# Substitutions in an antibody Fv against Helicobacter holo-[acyl-carrier-protein] synthase

The surface covered by this antibody Fv on Helicobacter holo-[acyl-carrier-protein] synthase was mostly helical, with lysines and glutamates set among aromatic and aliphatic side chains. All structures, and all judgments of whether binding rose, fell or held, were computed rather than measured.

Target: MIEIGIDLVAIARFESFIQKFGEKGLLKFLNPQEITFIKTAQNAAGFWAAKEACSKALKCGISKELGFHDILISKSPKGAPLLTLKDEKMLYFNVSYLSLSISHDSGFAIAAVVANFNN

Starting Fv: VH: EVQLVESGGGLVQPGRSLRLSCTASGFTFSDHWVSWVRQAPGKGLEWVAEIGTKLIDYHTEYAESVKGRFTISRDDSKSIVYLQMNSLRTEDTALYYCTREPDNELDEPGDQRFAFDVWGKGTTVTVSS VL: DIQMTQSPSSVSASVGDRVTITCRASQSIYKQLNWYQQKPGKAPKLLIYAASNLESGVPSRFSGSGSGTDFTLTISSLQPEDFASYFCQQMWFYPLTFGGGTKVEME

Backbone model:
């Protein structure tokens, strides 16, 4: 079974966001390792869109069931973004793997997440 | 009533260890980030360490002056925060406060309460030969 | 590290006086600046968060202003219970840091 989620975010919204929240504020939606990848508002917008898209693919939205910190973003050796969940959430949602793509153009960031489920 | 109560302070020799405890009551302890802040006699306030909630895997941060010597931890089932202080130095002599942040939901707009809104009365640590 | 420079270090004032305390951050902290009051032998008490927001239960004679690097705490008409030390504190970057404090004492 395959499900897809998509989210679109204005990058300008995140220029103000980074200014407002600083390093301590970013910890409210990003894990410490994820913060190391954030150099620009575009990066932050992309990661936000990715986590929102993941929550849509799982049909729950960001909630107590699935929080921002339950969704883990990293990079492959070649720099491609990767997305997974904490182990207990992979089991809870019966997910075998997740695939992520992020793109940006014309002042927006878009993310798509495909969830593949176990039988 | 919302309370934080520190304990475990005392007089110790340099190089020794102490463990401070902070017991919380009157609120949902597991939802709040907690810090230790110290105040040397007649001096200002110095942030020492902070621990987040389970949501961020109990992420910790330390002041440079204590990094590698002090460890902050928490037990949400008992509503307790600990500060393990190893290799104590005379400059660690202070009144140690436990303090919390409000439970903030992240949102785009508005002023967030990133602040220390509840403080304990402190426990005194004296490091002297 | 973000240095918080607070001035003056002390001020002598009378009941009814307007008191102004300043705090300067070594780099921009936007509005992530808090003010605390500490009376002798007591724990600090939060007065103002995010530069200008009054904490619940704090009298309206206290006000805060500023953004970026320069911040001000004002007591519009000093009351007897306001003789205390005041500390600013940034919550923008680790390590979290306080100003050196301002002691407000009776003239």
């Amino acid at each position: 079974m395959i499900e897809i989620g998509i989210d679109l975010v204005a990058i300008a919204r995140f220029e103000s966001f980074i200014q407002k929240f600083g390093e301590k504020g970013l910890l409210k939606f990003l894990n410490p390792q994820e913060i190391t990848f954030i150099k620009t508002a575009q990066n932050a917008a992309g990661f936000w869109a990715a986590k929102e898209a993941c929550s849509k693919a799982l049909k729950c939205g960001i909630s107590k069931e699935l929080g921002f910190h339950d969704i883990l973003i990293s990079k492959s050796p070649k720099g491609a973004p990767l997305l997974t969940l904490k182990d207990e959430k992979m089991l809870y949602f019966n997910v075998s793997y997740l695939s992520l793509s992020i793109s940006h153009d014309s002042g927006f960031a878009i993310a798509a997440v495909v969830a593949n489920f176990n039988n | 009533e919302v309370q934080l109560v520190e304990s475990g302070g005392g007089l110790v020799q340099p190089g020794r260890s102490l463990r401070l405890s902070c017991t919380a009551s009157g609120f949902t302890f597991s939802d709040h980030w907690v810090s230790w802040v110290r105040q040397a006699p007649g001096k200002g306030l110095e942030w020492v360490a902070e621990i987040g909630t389970k949501l961020i895997d109990y992420h910790t941060e330390y002041a440079e002056s204590v990094k590698g010597r002090f460890t902050i931890s928490r037990d949400d089932s008992k509503s307790i925060v600990y500060l393990q202080m190893n290799s104590l130095r005379t400059e660690d002599t202070a009144l140690y406060y436990c303090t919390r942040e409000p439970d903030n939901e992240l949102d785009e707009p508005g002023d967030q309460r990133f602040a220390f809104d509840v403080w304990g009365k402190g426990t005194t640590v004296t490091v002297s030969s | 590290d973000i240095q918080m420079t607070q001035s003056p270090s002390s001020v002598s004032a009378s009941v009814g006086d307007r008191v102004t305390i300043t705090c300067r951050a070594s780099q921009s902290i936007y509005k992530q600046l808090n003010w605390y009051q500490q009376k002798p032998g007591k724990a600090p008490k939060l007065l103002i968060y995010a530069a200008s927001n009054l904490e619940s239960g704090v009298p309206s004679r206290f006000s805060g202003s500023g953004s970026g690097t320069d911040f001000t705490l004002t007591i519009s008409s000093l009351q007897p219970e306001d003789f205390a030390s005041y500390f600013c504190q940034q919550m923008w970057f680790y390590p979290l840091t306080f100003g050196g404090g301002t002691k407000v004492e009776m003239e």

H: and L: mark the binder's heavy and light chains, and unprefixed residues belong to the target. Numbering is sequential along each chain.

In the starting model, H:Glu50 and H:Glu101 formed salt bridges with Lys24, CDR-H3 lay against Phe21 and Lys28, and CDR-L3 hydrogen-bonded to Glu23 and Lys24. Each candidate was compared with the template, the best design up to that point.

## H:Q112L

H:Gln112, in CDR-H3, rested against Phe21. Once leucine was in its place, predicted affinity was higher, and this candidate became the template. The leucine contacted Phe17 and Lys28 as well as Phe21, while nearby light-chain contacts shifted. A nonpolar side chain probably suited these rings and the lysine's hydrocarbon stem better than an amide did.

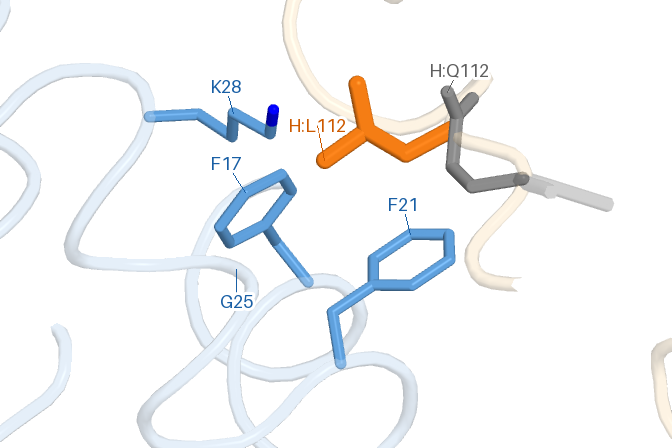
H:Q112L is shown with the old side chain in gray, the new one in orange, and target residues Phe17, Phe21, Gly25 and Lys28 in blue. Throughout, dashed lines are the polar contacts of just the one model drawn; only those that persist from model to model count as bonds in the text.

## H:G110L

Leucine replaced H:Gly110, a CDR-H3 residue that only grazed Phe21. The computed verdict was an equivalent binder, and the template was kept. The leucine reached Phe17, so an added hydrophobic contact was evidently not sufficient for a gain.

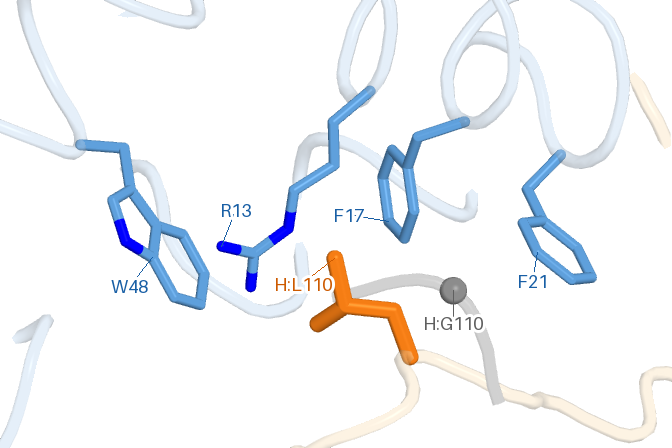
H:G110L is shown with Arg13, Phe17, Phe21 and Trp48.

## H:P109L, L:Q32Y and L:Y94R

Before these substitutions, H:Pro109 in CDR-H3 lay against Phe17 and Trp48, and L:Gln32 in CDR-L1 touched Phe21 and hydrogen-bonded to the Lys20 backbone. L:Tyr94 in CDR-L3 contacted Glu23, Lys24 and Leu27, with hydrogen bonds to the first two. The predicted call was much worse. No reliable bound arrangement emerged, and the loss could not be assigned to any one substitution.

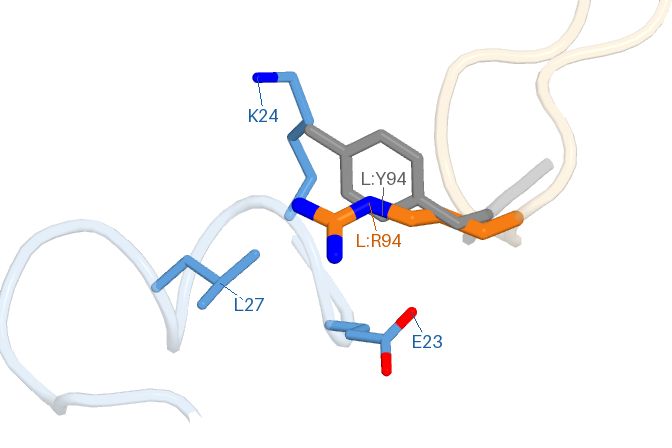
L:Y94R is overlaid on the template's pose beside Glu23, Lys24 and Leu27.

## L:Y94K

Here the only substitution was lysine for L:Tyr94, against Glu23, Lys24 and Leu27. Binding was expected to be severely compromised, and the complex could not be modelled with confidence. Lysine might have paired with Glu23, but losing the ring and placing a positive charge near Lys24 probably mattered more.

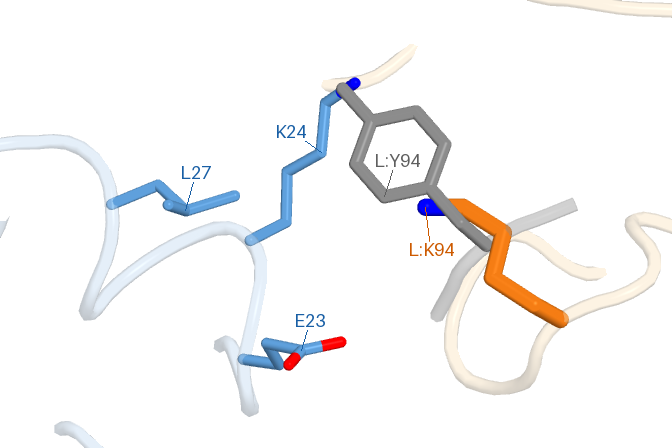
L:Y94K is shown with Glu23, Lys24 and Leu27.

## H:L55K

H:Leu55, in CDR-H2, made only glancing contact with His69, Asp70 and Lys86. With lysine in the sequence, predicted affinity was much higher, and the substitution joined H:Q112L in the template.

The lysine itself merely brushed His69 and Lys86. Elsewhere, H:Leu106 gained contact with Trp48, and framework residue H:Glu61 came near the like-charged Glu23. These contacts did not explain so large a gain.

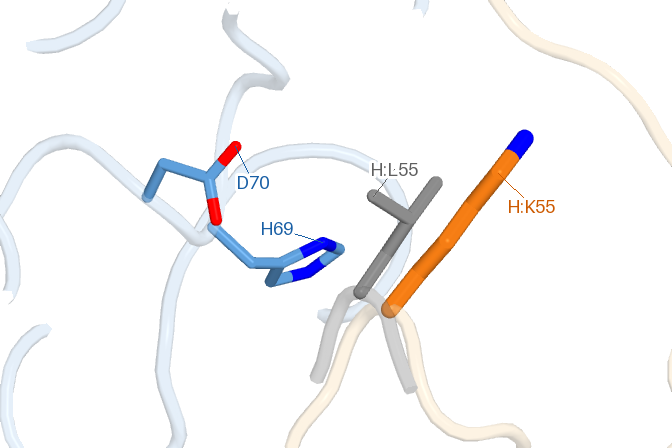
H:L55K is shown with His69 and Asp70.

## H:E101D, L:Y30V and L:Y94V

This candidate shortened H:Glu101, the CDR-H3 salt-bridge partner of Lys24. Valines replaced L:Tyr30, which lay on Gln19 and Lys20 from CDR-L1, and L:Tyr94, beside Glu23, Lys24 and Leu27. The modelled verdict was a greatly impaired binder, with no dependable placement on the target. Shortening two neighbors of Lys24 may have loosened that site, although the individual effects were not separated.

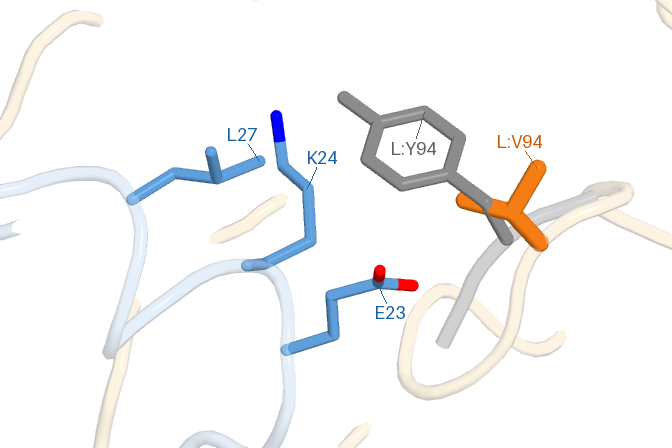
L:Y94V is overlaid on the template's pose beside Glu23, Lys24 and Leu27.

## H:E108L

Leucine replaced H:Glu108, a CDR-H3 residue that scarcely reached Trp48 in this template. The computed call was no difference, and the substitution was not carried forward. The leucine settled against Phe14, Phe17 and Trp48, but as at H:110, extra contact with these rings brought no apparent benefit.

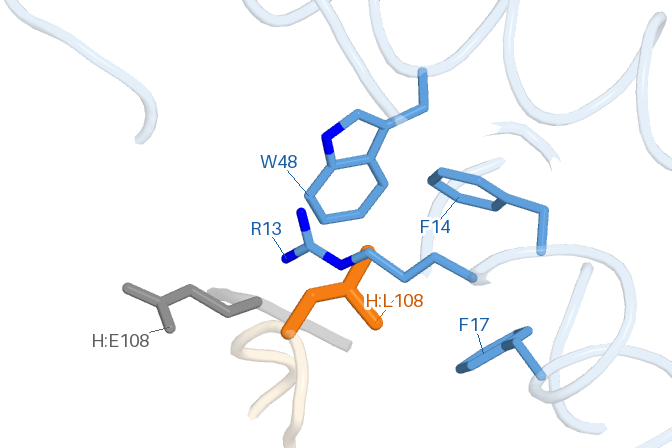
H:E108L is shown with Arg13, Phe14, Phe17 and Trp48.

## H:K55T, H:D107F and L:Y94Q

Two of the replaced residues were peripheral: H:Lys55 near His69 and Lys86, and H:Asp107 of CDR-H3 near Trp48 and Glu52. L:Tyr94 engaged Glu23, Lys24 and Leu27. With all three changed, binding was predicted to suffer badly.

The threonine stayed peripheral and the phenylalanine met Lys28. The glutamine only skimmed Glu23 and Lys24, while H:Trp33 and H:His59 lost Leu27. Removing the tyrosine was a plausible contributor, though this candidate did not isolate it.

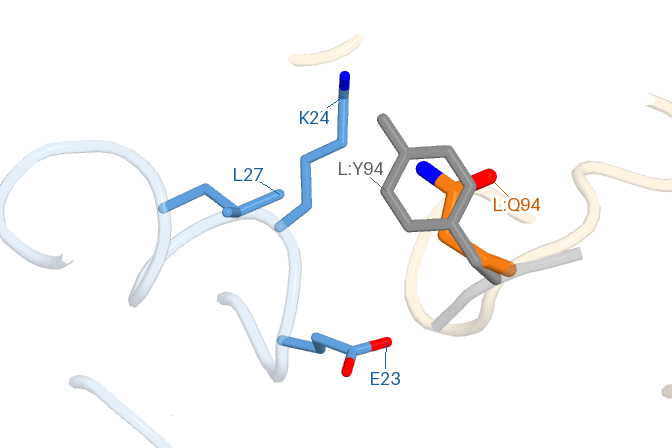
L:Y94Q is shown with Glu23, Lys24 and Leu27.

## H:H59G, H:D111Y and L:Y30W

H:His59 in CDR-H2 rested on Leu27 and Pro32, H:Asp111 in CDR-H3 grazed Phe21, and L:Tyr30 lay on Gln19 and Lys20. Once the three substitutions were in, predicted affinity was far lower. The modelled complex was too uncertain to show whether the lost histidine, the added bulk or both were responsible.

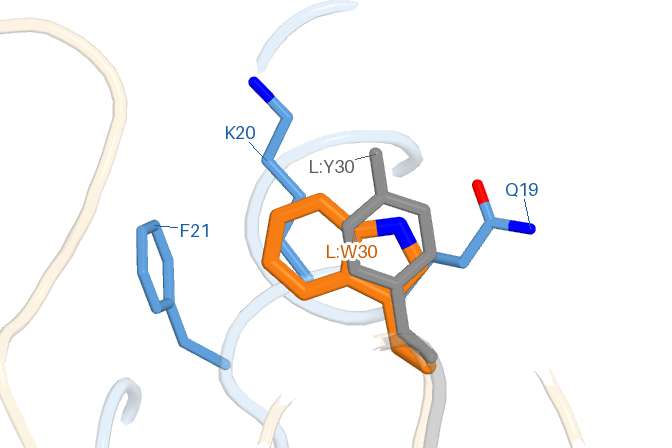
L:Y30W is overlaid on the template's pose beside Gln19, Lys20 and Phe21.

## L:Y94S

Serine kept a hydroxyl but removed the ring that L:Tyr94 laid against Glu23, Lys24 and Leu27. The predicted verdict was a severely impaired binder. The serine held no stable target contact, H:His59 lost Leu27, and H:Leu106 lost Lys28. Since both a long charged residue and a small neutral one fared badly, the tyrosine's shape and reach probably mattered.

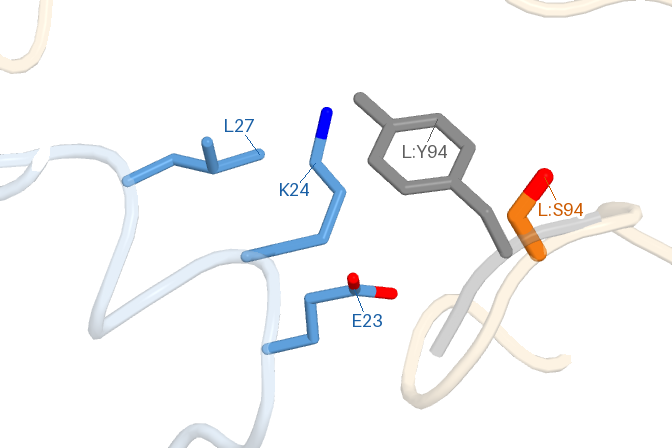
L:Y94S is shown with Glu23, Lys24 and Leu27.

## H:K55D

Aspartate reversed the charge of H:Lys55, which lightly touched His69 and Lys86. The modelled call was about the same, so lysine stayed. The aspartate hydrogen-bonded to His69 and, through its backbone, to Lys86. With either charge tolerated, the earlier gain may have come from replacing leucine with a polar residue at the interface's edge.

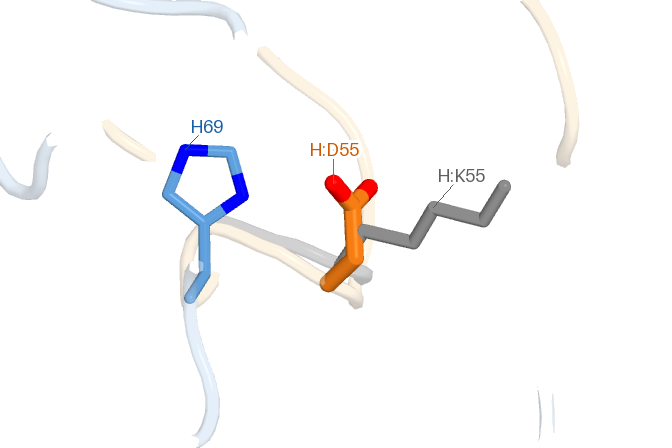
H:K55D is shown with His69.

## H:I56P

Proline replaced H:Ile56, which sat against Leu27, Pro32 and His69 from CDR-H2. Binding was expected to be heavily compromised. The proline kept only His69, and H:Leu106 lost Lys28, Phe29 and Trp48. Proline's short reach and constrained backbone may have disturbed the seating of both loops.

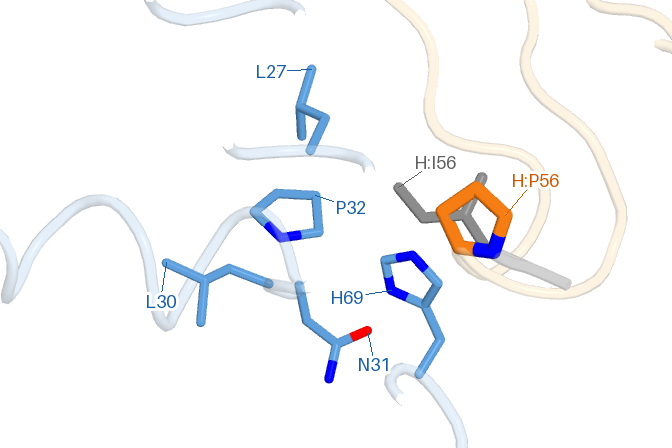
H:I56P is shown with Leu27, Leu30, Asn31, Pro32 and His69.

## H:L112W

H:Leu112 contacted Phe17, Phe21 and Lys28. With tryptophan there, computed affinity was much lower. The indole kept Phe17 and Lys28 but traded Phe21 for Gly25. H:Asn104 lost its hydrogen bond to Lys28, and H:Leu106 lost Lys28 and Phe29, suggesting that the large double ring displaced neighboring parts of CDR-H3.

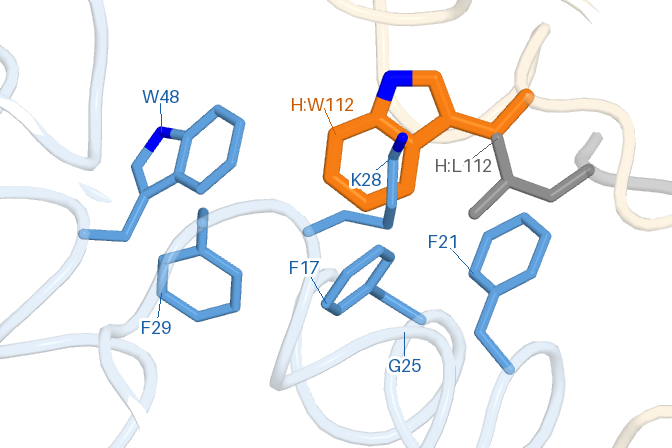
H:L112W is shown with Phe17, Phe21, Gly25, Lys28, Phe29 and Trp48.

## H:E101R, H:L112H and H:F114N

All three substitutions fell in CDR-H3. H:Glu101 paired with Lys24, H:Leu112 touched Phe17, Phe21 and Lys28, and H:Phe114 covered Phe21, Lys24, Gly25 and Lys28. The computed verdict was a far weaker binder, without a trustworthy bound structure. Charge reversal beside Lys24 and the loss of nonpolar packing could each have contributed.

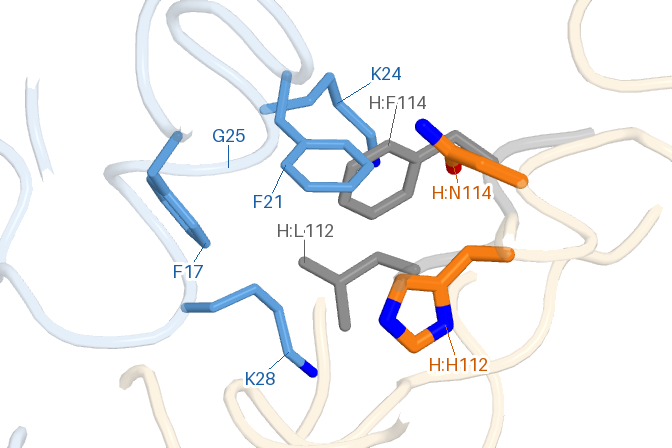
H:L112H and H:F114N are overlaid on the template's pose beside Phe17, Phe21, Lys24, Gly25 and Lys28.

## H:N104R

Arginine replaced H:Asn104, whose backbone hydrogen-bonded to Lys28 from CDR-H3. The predicted call was far worse. The arginine hardly met Lys28, H:Leu112 lost Phe17, and L:Gln32 lost Phe21. A long cationic side chain near a lysine may have shifted the loop, breaking even a bond made by the backbone.

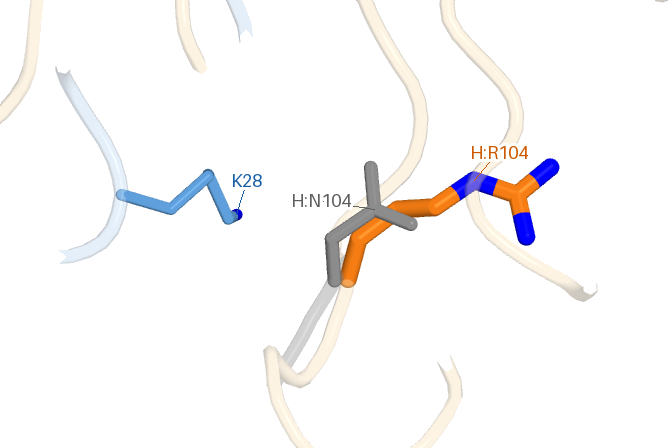
H:N104R is shown with Lys28.

## H:I56N, H:H59M and H:L106D

H:Ile56 and H:His59 shared Leu27 and Pro32, with the isoleucine also touching His69. H:Leu106, in CDR-H3, lay against Lys28, Phe29 and Trp48. With the three replaced, binding was predicted to be compromised.

The asparagine hydrogen-bonded to His69 and the Lys28 backbone, and the methionine contacted Leu27, Pro32 and His69. However, the aspartate found no lasting partner, and H:Trp33 lost Leu27. The new bonds apparently did not repay the lost hydrophobic packing, though no single cause was isolated.

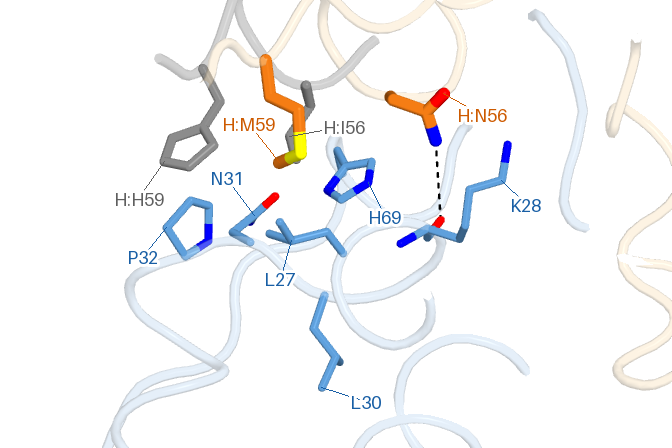
H:I56N and H:H59M are shown with Leu27, Lys28, Pro32 and His69.

## H:P109V, H:L112F and L:F93S

H:Pro109 touched Arg13, Phe14, Phe17 and Trp48, H:Leu112 touched Phe17, Phe21 and Lys28, and L:Phe93 in CDR-L3 rested on Glu23. Once all three substitutions were present, predicted affinity was higher, and the candidate became the template.

H:Phe112 kept the leucine's partners, while the valine only brushed Phe17 and the serine Glu23. A single ring may have fitted the target's phenylalanines without tryptophan's bulk, but the contacts did not establish which substitution helped.

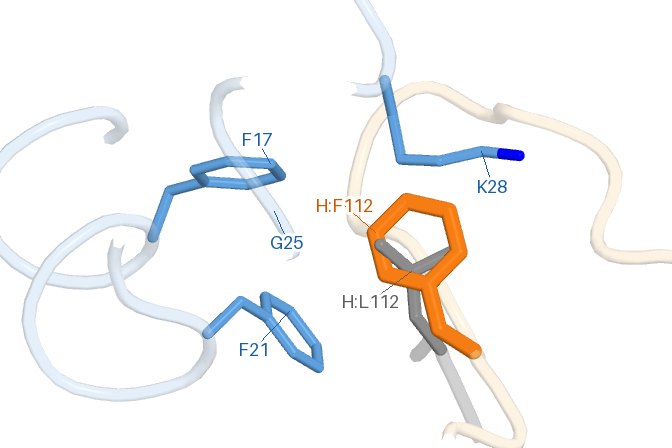
H:L112F is shown with Phe17, Phe21, Gly25 and Lys28.

## The design with H:L55K, H:P109V, H:Q112F and L:F93S

This template was the best of the series and was predicted to bind far better than the start, with a confidently modelled interface.

Final Fv: VH: EVQLVESGGGLVQPGRSLRLSCTASGFTFSDHWVSWVRQAPGKGLEWVAEIGTKKIDYHTEYAESVKGRFTISRDDSKSIVYLQMNSLRTEDTALYYCTREPDNELDEVGDFRFAFDVWGKGTTVTVSS VL: DIQMTQSPSSVSASVGDRVTITCRASQSIYKQLNWYQQKPGKAPKLLIYAASNLESGVPSRFSGSGSGTDFTLTISSLQPEDFASYFCQQMWSYPLTFGGGTKVEME

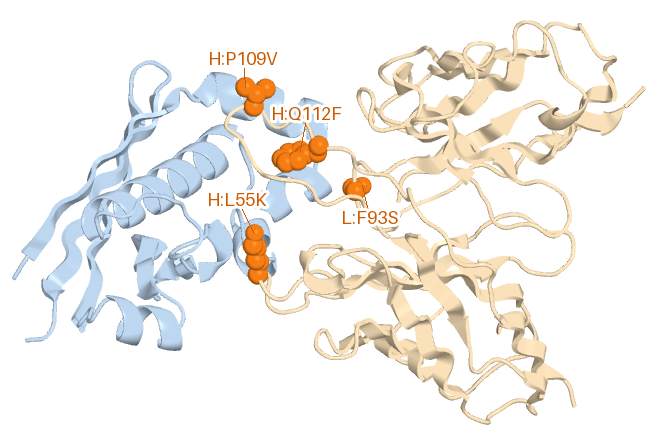
The whole complex is shown with the target in pale blue, the binder in pale orange, and side chains that differ from the start as orange spheres.

## What the predictions favored

The predictions favored a binder that surrounded Lys24 with the acids H:Glu50 and H:Glu101, the backbone of L:Trp92, and the rings of H:Phe114 and L:Tyr94. Evidence was strongest for the tyrosine, as every candidate lacking it fared far worse.

Against Phe17, Phe21 and Lys28, they favored leucine or phenylalanine at H:112, the latter seen only in combination. The best models also kept H:Ile56 on Leu27 and Pro32, H:Leu106 on Phe29 and Trp48, and H:Asn104 beside Lys28. At peripheral H:55, lysine or aspartate was preferred to leucine, while leucine at H:108 or H:110 added nothing.

The predictions argued against replacing L:Tyr94, and against proline at H:56, arginine at H:104 or a side chain as bulky as tryptophan at H:112.